# Mutating a nanobody against a STAS/SEC14 domain-containing protein

## The starting design

The target is a STAS/SEC14 domain-containing protein from Maricaulis, and the sequence used may be one domain of it. The binder is a nanobody. Residues are numbered sequentially along each chain as shown, so nanobody numbers may differ from antibody schemes. The structures are computed, and so is every binding outcome drawn from them; nothing here was measured.

Target sequence: MTASYSMEGFSLTLNDGVIELYTDGDLGQGSEQAHARAFATLASRLDSRLILNDVRSAVFSLSPFEWEERMRFIARELKSYQTAYVVRPDQVKGVEKFVEAHERLGDTAAWFTSKAAARAWLKG

Starting nanobody sequence: EVQLVESGGGLVQAGGSLRLSCVASGIISIDSWLAWYRQPPGNERDWVATIQDGKTTYADSVKGRFTVSRDNAKNTLYLQMNSLEPEDTATYYCWDSEQDIWGQGTLVTVSS

In silico complex, binder last:
Amino acid sequence: MTASYSMEGFSLTLNDGVIELYTDGDLGQGSEQAHARAFATLASRLDSRLILNDVRSAVFSLSPFEWEERMRFIARELKSYQTAYVVRPDQVKGVEKFVEAHERLGDTAAWFTSKAAARAWLKG
Amino acid sequence: EVQLVESGGGLVQAGGSLRLSCVASGIISIDSWLAWYRQPPGNERDWVATIQDGKTTYADSVKGRFTVSRDNAKNTLYLQMNSLEPEDTATYYCWDSEQDIWGQGTLVTVSS
Repeated sequence: MTASYSMEGFSLTLNDGVIELYTDGDLGQGSEQAHARAFATLASRLDSRLILNDVRSAVFSLSPFEWEERMRFIARELKSYQTAYVVRPDQVKGVEKFVEAHERLGDTAAWFTSKAAARAWLKG
Repeated sequence: EVQLVESGGGLVQAGGSLRLSCVASGIISIDSWLAWYRQPPGNERDWVATIQDGKTTYADSVKGRFTVSRDNAKNTLYLQMNSLEPEDTATYYCWDSEQDIWGQGTLVTVSS
């Protein structure tokens, strides 16, 4: 079964057993609620606990406090999933904190610069 | 193994233009995101622009002045830089996401 959903700055596609999330553009404070509602609605209908979260096109204009709030929010919304982040090199320091947030909730997460490597890690 | 080689850097007056090239010495994966970064003297490497499958994204500091493009036949990534400012002075690098490799860089100096 193929599933796909798009809204401004966010898309979700089920691709070969992996839920692929794509984030695009300047994601200012507050955008995460809309993305979380879309994810919750669509993911409940999918038979997968594997997430590839591609943030390479995202531009974040967030303070350190807003970053901390967003990382906690995302980790809770993706509770009980295995998550691979696909990132640009300049995003690594921030994404490492997201990985830590997932791990504090008992979830497995990692980051990659290669989408292929991320998929391999999720499927293996 | 793919190698990336930047060129086109040099000294230019403020308000001027330069076009940088990044030539790849092998096949770039269709899934690859190609990007330009720059490292100002004494600073960390900053993201400038990304291109994948014709879709481009830019850092706010360069929007409207810089254009990234790709010529698949020549296996080359370009950065057209217009309306250059002294703060654009940096070593410019290209990057391939799938191989996680960098070029050696090309120096751009913008004088006032």

The modelled nanobody sits on a mixed surface of the target: basic residues (Arg56, Arg88, Lys115), acidic ones (Asp24, Asp54, Asp90) and small polar ones (Ser57, Thr113, Ser114).

In CDR3, Glu98 is the busiest residue. It forms a salt bridge with target Arg56 and hydrogen bonds to target Ser114 and to the backbone of Lys115 and Ala116. Beside it, Ser97 hydrogen-bonds to target Arg56, and its own backbone bonds to target Thr113. Trp95 lies against target Pro89 and Thr113, and Asp100 also touches Thr113.

In CDR1, Trp33 covers target Tyr22, Arg56 and Ser57. In CDR2, Lys55 pairs with target Asp24 and hydrogen-bonds to Tyr22. The framework adds Tyr37 and Trp47 near target Asp90, Trp102 on target Pro89, and a salt bridge from Glu44 to target Lys93. This design is the first incumbent.

## 1. Asp31Met

Asp31Met replaces a CDR1 acid with a longer, uncharged side chain. Predicted binding is reduced, and the incumbent stays. In the starting model, Asp31 only grazes target Arg56; Met31 is not placed with confidence. A likely reason is the loss of a negative charge close to a basic part of the target, which methionine cannot replace.

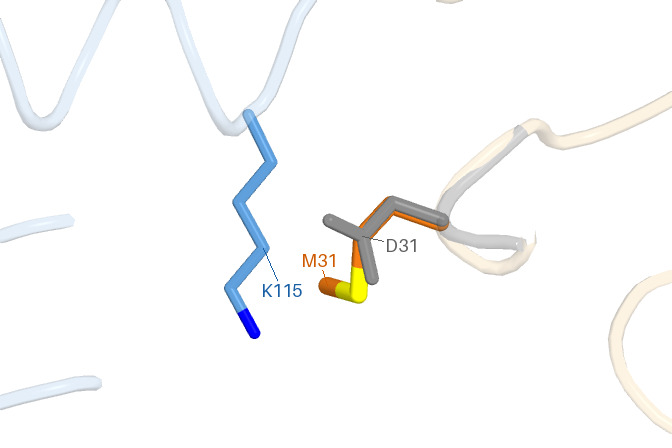
Close-up of Asp31Met, laid onto the earlier design's pose, with the old side chain in gray, the new one in orange and target Lys115 in blue. Only one of the repeated predictions is pictured each time, with dashes for its possible hydrogen bonds; only those that persist from model to model count as bonds in the text.

## 2. Asp100Glu

Asp100Glu lengthens a CDR3 side chain and keeps its negative charge. The modelled interaction gets much stronger, and the mutant becomes the incumbent. Asp100 merely touches target Thr113, whereas Glu100 hydrogen-bonds to it and also contacts target Ser114. The longer acid probably reaches more of this polar patch.

Other contacts shift too. The Ser97 side chain gains a hydrogen bond to the backbone of target Thr113. Trp33 leaves target Tyr22 and Ser57 for Arg88, and Trp47 loses target Asp90.

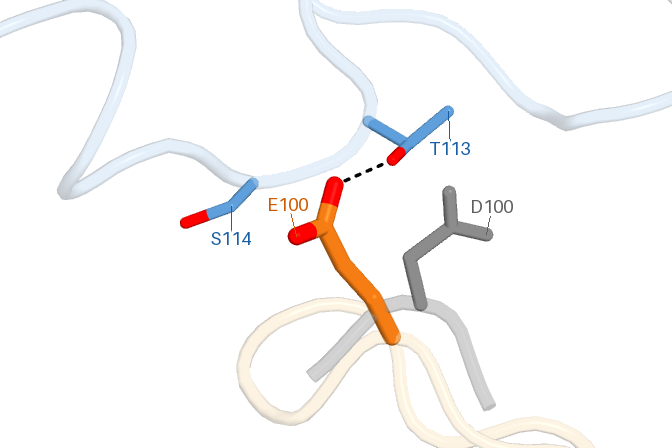
Close-up of Asp100Glu with target Thr113 and Ser114.

## 3. Lys55Met + Glu100Tyr

This trial joins Lys55Met in CDR2, which removes a positive charge, with Glu100Tyr in CDR3, which swaps an acid for a bulky aromatic. Predicted binding is greatly reduced, and the incumbent stays. Lys55 had formed a salt bridge with target Asp24, and Glu100 had held target Thr113 and Ser114. Neither new side chain is confidently placed. Methionine cannot form the salt bridge, which may contribute, but the two mutations arrive together and their shares cannot be separated.

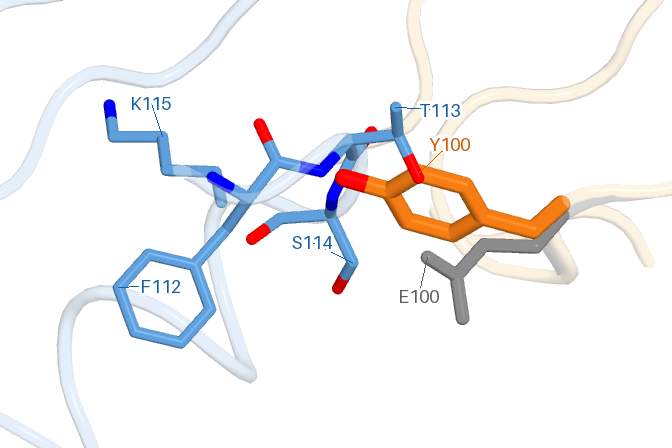
Close-up of Glu100Tyr, laid onto the earlier design's pose, with target Phe112, Thr113, Ser114 and Lys115.

## 4. Asp31Asn

Asp31Asn returns to CDR1 and changes the acid to its neutral, similarly sized amide. The modelled interaction gets much weaker, so the incumbent is kept. The contacts offer little explanation: Asp31 has no lasting contact with the target in this incumbent, and Asn31 is not confidently placed. Since size hardly changes, the lost negative charge is the likeliest cause, in keeping with Asp31Met.

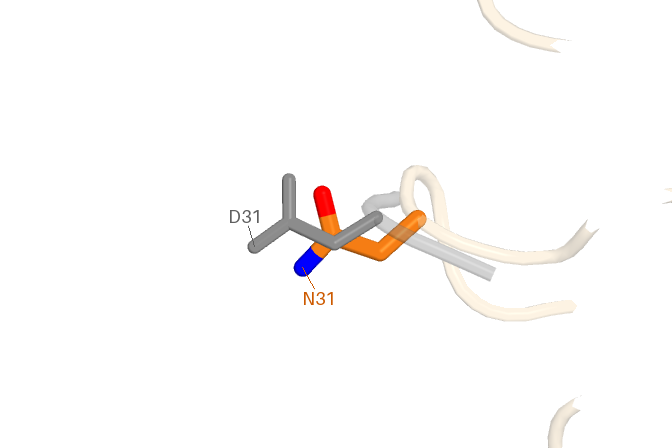
Close-up of Asp31Asn, with no target residue close enough to be drawn.

## 5. Glu98Asp

Glu98Asp shortens the central CDR3 acid while preserving its charge. Predicted binding is essentially unchanged, and the incumbent stays. That is surprising from the contacts. Glu98 had its salt bridge with target Arg56, hydrogen bonds to Ser114 and to the backbone of Lys115 and Ala116, and contact with Ser114 and Lys115; Asp98 keeps only light touches on Arg56 and Ser114. The retained negative charge near Arg56 may compensate, though the model does not show how.

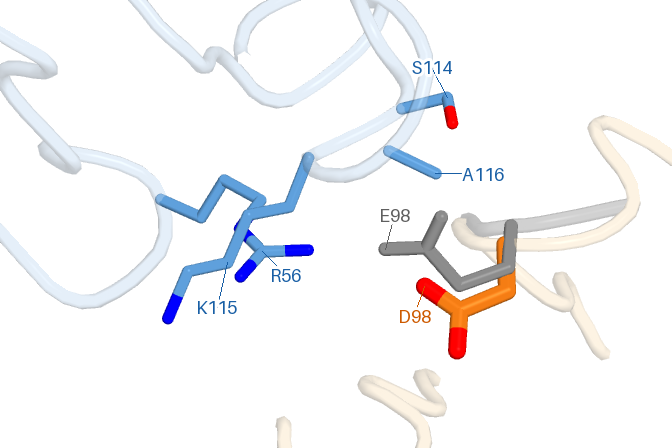
Close-up of Glu98Asp with target Arg56, Ser114, Lys115 and Ala116.

## 6. Thr57Pro

Thr57Pro puts a rigid ring into CDR2 in place of a small polar residue. Predicted binding drops sharply, and the incumbent remains. Locally, contact actually grows: Thr57 had only brushed target Ser57, while Pro57 rests against it, and Trp47 regains target Asp90. Elsewhere, the Ser97 side chain loses its hydrogen bond to the backbone of target Thr113. Proline restricts the backbone, so a disturbed loop is a plausible cause, but the contacts do not prove it.

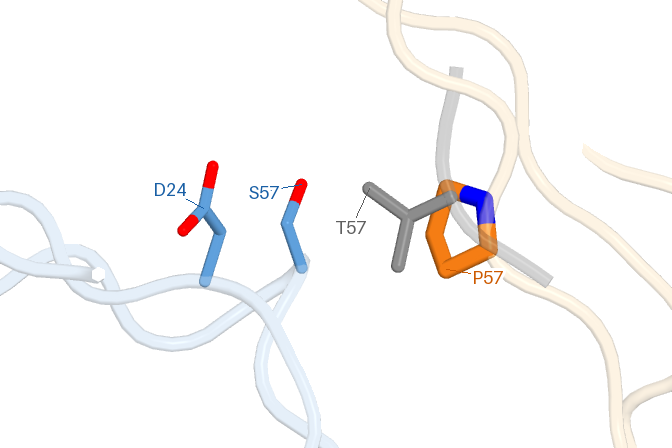
Close-up of Thr57Pro with target Asp24 and Ser57.

## 7. Ser97Lys

Ser97Lys replaces a small CDR3 hydroxyl with a long, positively charged side chain. The modelled interaction is far weaker, leaving the incumbent in place. Ser97 had hydrogen-bonded to target Arg56 and to the backbone of target Thr113; Lys97 has no reliable position. Placing a positive charge where the nanobody meets positively charged Arg56 is probably unfavorable.

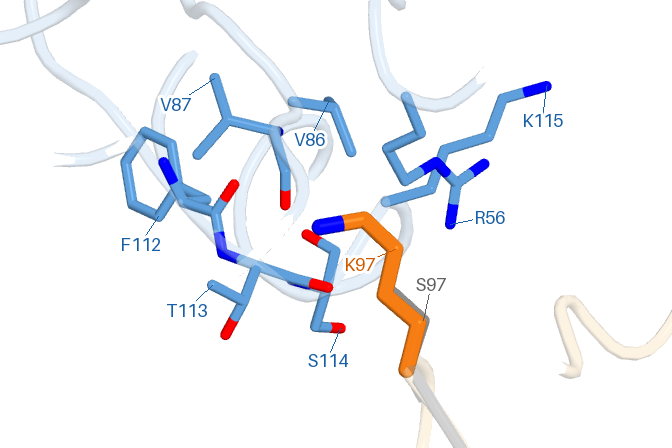
Close-up of Ser97Lys, laid onto the earlier design's pose, with target Arg56, Val86, Val87, Phe112, Thr113, Ser114 and Lys115.

## 8. Tyr58Asn + Glu100Gly

Here Tyr58Asn trims an aromatic in CDR2, and Glu100Gly removes the whole side chain at position 100 in CDR3. Predicted binding is greatly reduced, and the incumbent stays. Tyr58 and Asn58 both make only slight contact with target Val59. At position 100, the hydrogen bond to target Thr113 and the contact with Ser114 vanish, as glycine has no side chain to supply them. That loss is the more visible one, but the pairing leaves the blame unsettled.

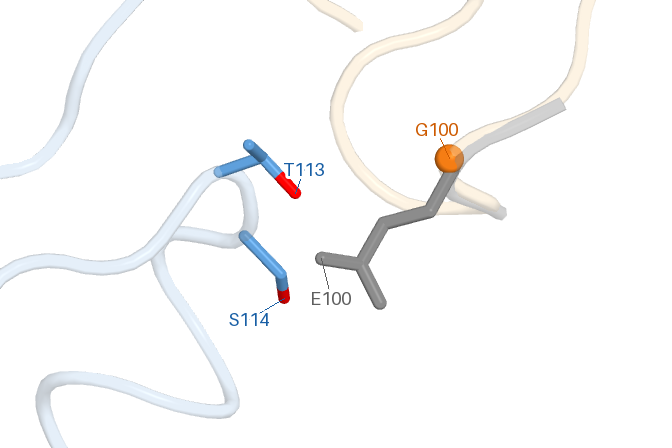
Close-up of Glu100Gly with target Thr113 and Ser114.

## 9. Trp33Val + Trp95Ile

Two large aromatics become smaller aliphatics: Trp33Val in CDR1 and Trp95Ile in CDR3. The modelled interaction weakens greatly, and the incumbent is retained. Trp33 had contacted target Arg56 and Arg88 and hydrogen-bonded to Ser57, while Trp95 had covered target Pro89 and Thr113. Neither replacement is placed with confidence. Much aromatic surface disappears at once, a likely cost, but this trial cannot say which tryptophan matters more.

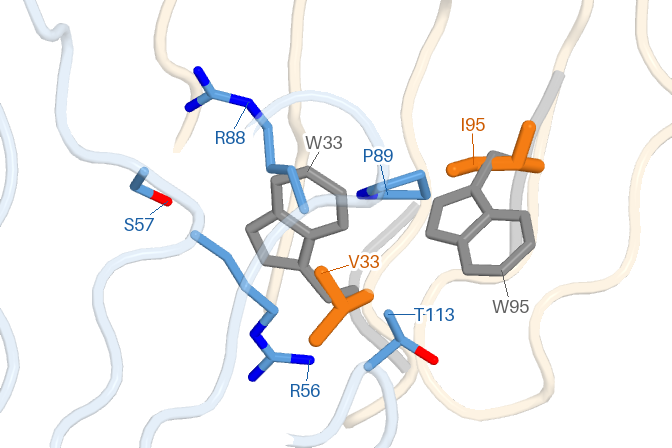
Close-up of Trp33Val and Trp95Ile, laid onto the earlier design's pose, with target Arg56, Ser57, Arg88, Pro89 and Thr113.

## 10. Trp33Ile

Trp33Ile changes the CDR1 tryptophan alone to a smaller aliphatic. Predicted binding is improved, and this mutant becomes the incumbent. Ile33 itself does less than Trp33, keeping target Arg56 but losing Arg88 and the hydrogen bond to Ser57. The gains lie with its neighbors: Gln52 now touches target Tyr22 and hydrogen-bonds to Asp54, and Trp47 reaches Asp90. The Ser97 side chain loses its bond to the backbone of Thr113. The smaller residue may leave room for these other contacts.

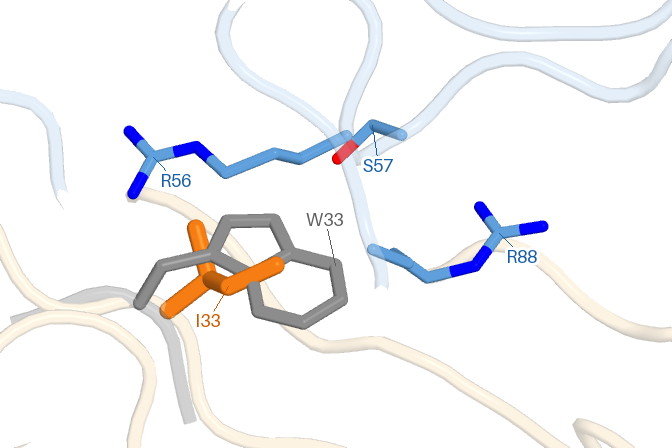
Close-up of Trp33Ile with target Arg56, Ser57 and Arg88.

## 11. Glu98Val

Glu98Val removes the charge from the central CDR3 position. Predicted binding falls steeply, and the incumbent stays. The salt bridge with target Arg56 and the hydrogen bonds to Ser114, Lys115 and Ala116 all go, and Val98 has no stable target contact. The damage spreads: Gln52 loses target Asp54, Trp95 loses Thr113 and Ser97 loses Arg56, against one new contact between Glu100 and Thr113. Valine can neither pair with arginine nor hydrogen-bond through its side chain, which probably explains the contrast with Glu98Asp.

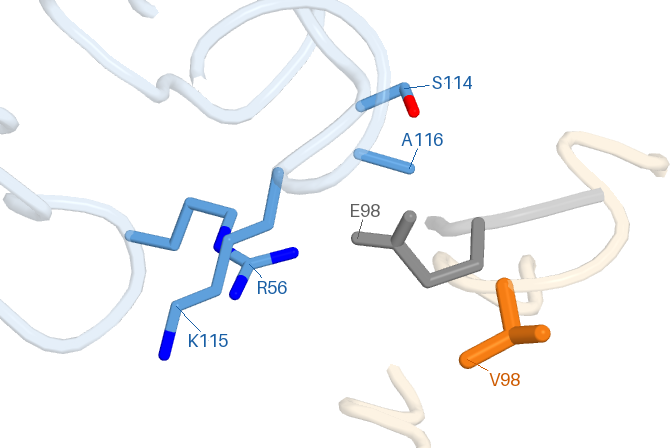
Close-up of Glu98Val with target Arg56, Ser114, Lys115 and Ala116.

## 12. Ser97Leu + Glu100Thr

This trial combines two CDR3 mutations: Ser97Leu, from small and polar to larger and greasy, and Glu100Thr, from acidic to short and neutral. The modelled interaction gets much weaker, and the incumbent holds. Ser97 had hydrogen-bonded to target Arg56, and Glu100 to Thr113 while touching Ser114. Both new side chains lack a confident placement. Leucine cannot replace the serine's hydrogen bond, a possible factor, but the separate effects remain unknown.

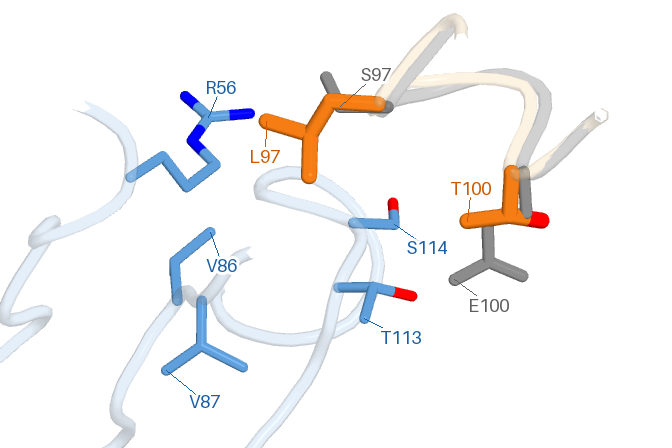
Close-up of Ser97Leu and Glu100Thr, laid onto the earlier design's pose, with target Arg56, Val86, Val87, Thr113 and Ser114.

## 13. Ile33Asn + Glu100Asp

Ile33Asn gives the CDR1 position a polar amide, while Glu100Asp returns CDR3 position 100 to its original, shorter acid. Predicted binding is improved, and the double mutant becomes the incumbent. Asn33 still touches target Arg56 and adds a hydrogen bond to its backbone. Asp100 gives up the hydrogen bond to Thr113 and the contact with Ser114, keeping only a touch on Thr113. The Ser97 backbone regains its bond to Thr113, and Gln52 leaves Tyr22. The new polar contact at position 33 may well help, though this trial does not isolate it.

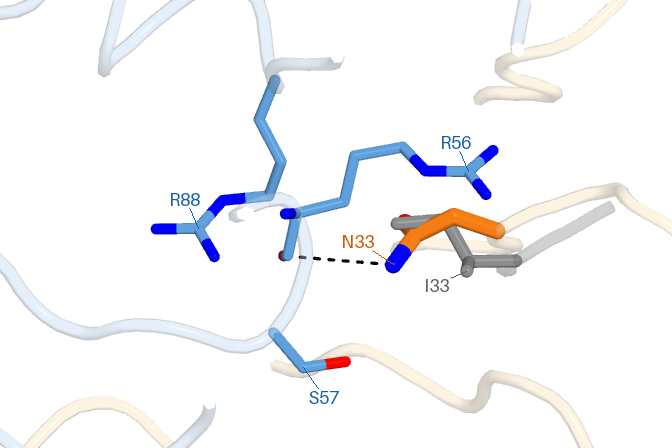
Close-up of Ile33Asn with target Arg56, Ser57 and Arg88.

## 14. Gln52Thr

Gln52Thr shortens a polar side chain in CDR2. The modelled interaction becomes far weaker, and the incumbent stays. Gln52 had hydrogen-bonded to both target Asp54 and Ser57; Thr52 keeps only Ser57. Asn33 also loses its hydrogen bond to the backbone of target Arg56. Threonine is probably too short to serve both partners.

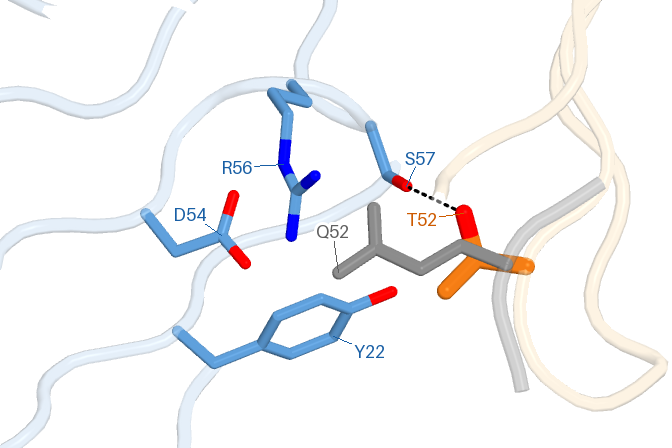
Close-up of Gln52Thr with target Tyr22, Asp54, Arg56 and Ser57.

## 15. Ser32Ile

Ser32Ile exchanges a small CDR1 hydroxyl for a bulkier, greasy side chain. Predicted binding is reduced, and the incumbent remains. Ser32 had only skimmed target Arg56, so the neighbors tell more. Asp31 loses its backbone hydrogen bond to Arg56 and its contact with Lys115, and Asn33 loses its bond to the Arg56 backbone. A regained bond from Ser97 to the Thr113 backbone does not offset this. The added bulk may disturb the loop.

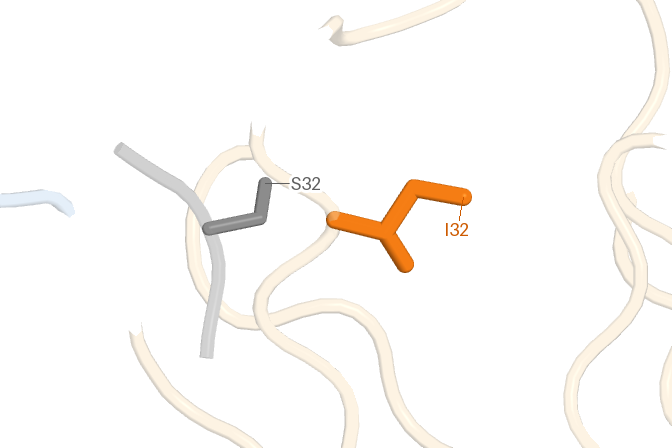
Close-up of Ser32Ile, with the old binder laid onto the new pose and no target residue close enough to be drawn.

## 16. Asn33Glu + Glu98Tyr

Asn33Glu introduces an acid in CDR1, and Glu98Tyr replaces the CDR3 acid with an aromatic. Predicted binding is greatly reduced, and the incumbent stays. Asn33 had held the Arg56 backbone, and Glu98 had bridged target Arg56 and bonded to Ser114, Lys115 and Ala116. Neither new residue is confidently placed. Tyrosine lacks the charge to pair with Arg56, a likely part of the loss, but the contribution of Asn33Glu is unresolved.

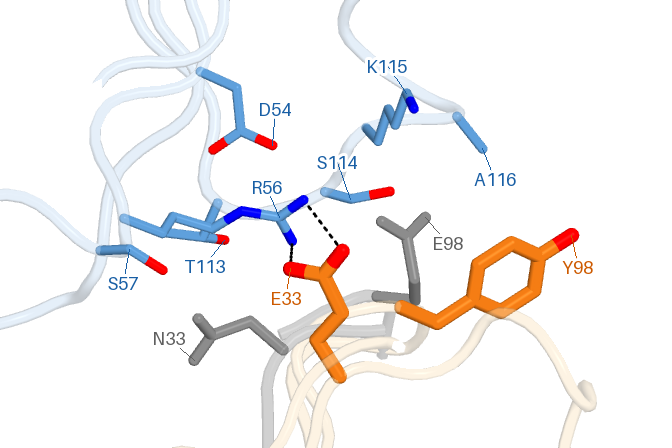
Close-up of Asn33Glu and Glu98Tyr with target Asp54, Arg56, Ser57, Thr113, Ser114, Lys115 and Ala116.

## The final design

The overall best is the double mutant from trial 13. Because position 100 has returned to aspartate, it differs from the starting design only by Trp33Asn, and its predicted binding is far better.

Final nanobody sequence: EVQLVESGGGLVQAGGSLRLSCVASGIISIDSNLAWYRQPPGNERDWVATIQDGKTTYADSVKGRFTVSRDNAKNTLYLQMNSLEPEDTATYYCWDSEQDIWGQGTLVTVSS

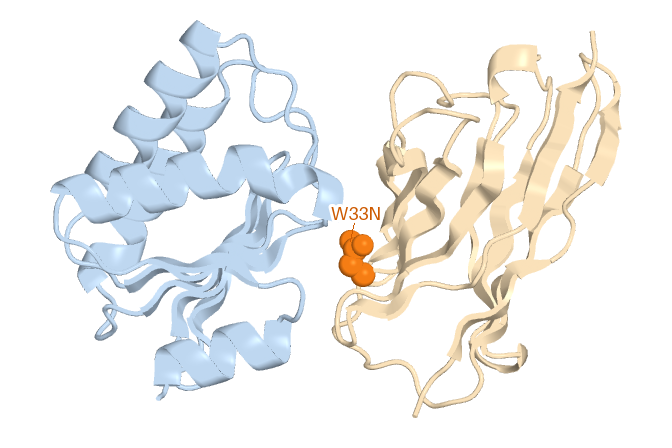
The whole final complex, with the target in pale blue, the binder in pale orange and the side chains that differ from the start as orange spheres.

## What this target wants from a binder

The predictions favor an acid at nanobody position 98, facing target Arg56 and the Ser114 to Ala116 stretch. Aspartate does as well as glutamate, while valine fails and tyrosine fails in a pair. They also favor aspartate at position 31, near target Arg56 and Lys115, since both neutral replacements lose.

Position 33 favors a modest side chain that leaves its neighbors in contact. Isoleucine improves on tryptophan, and asparagine, which can bond to the Arg56 backbone, does far better than tryptophan in the starting background. Valine and glutamate fail there only alongside other mutations.

Position 52 favors glutamine, long enough for target Asp54 and Ser57. Position 97 favors small, polar serine near Arg56; lysine is clearly poor, and leucine is doubtful because it was paired. Position 100 favors an acid near Thr113, but the better length seems to depend on the rest of the design, and the neutral replacements were never tried alone.

Lys55 opposite target Asp24 and Trp95 against Pro89 and Thr113 look worth keeping, though each was changed only in a pair. What the predictions most clearly advise against is neutralizing the acids at 31 and 98, adding positive charge beside Arg56, putting proline at position 57, or adding greasy bulk at position 32.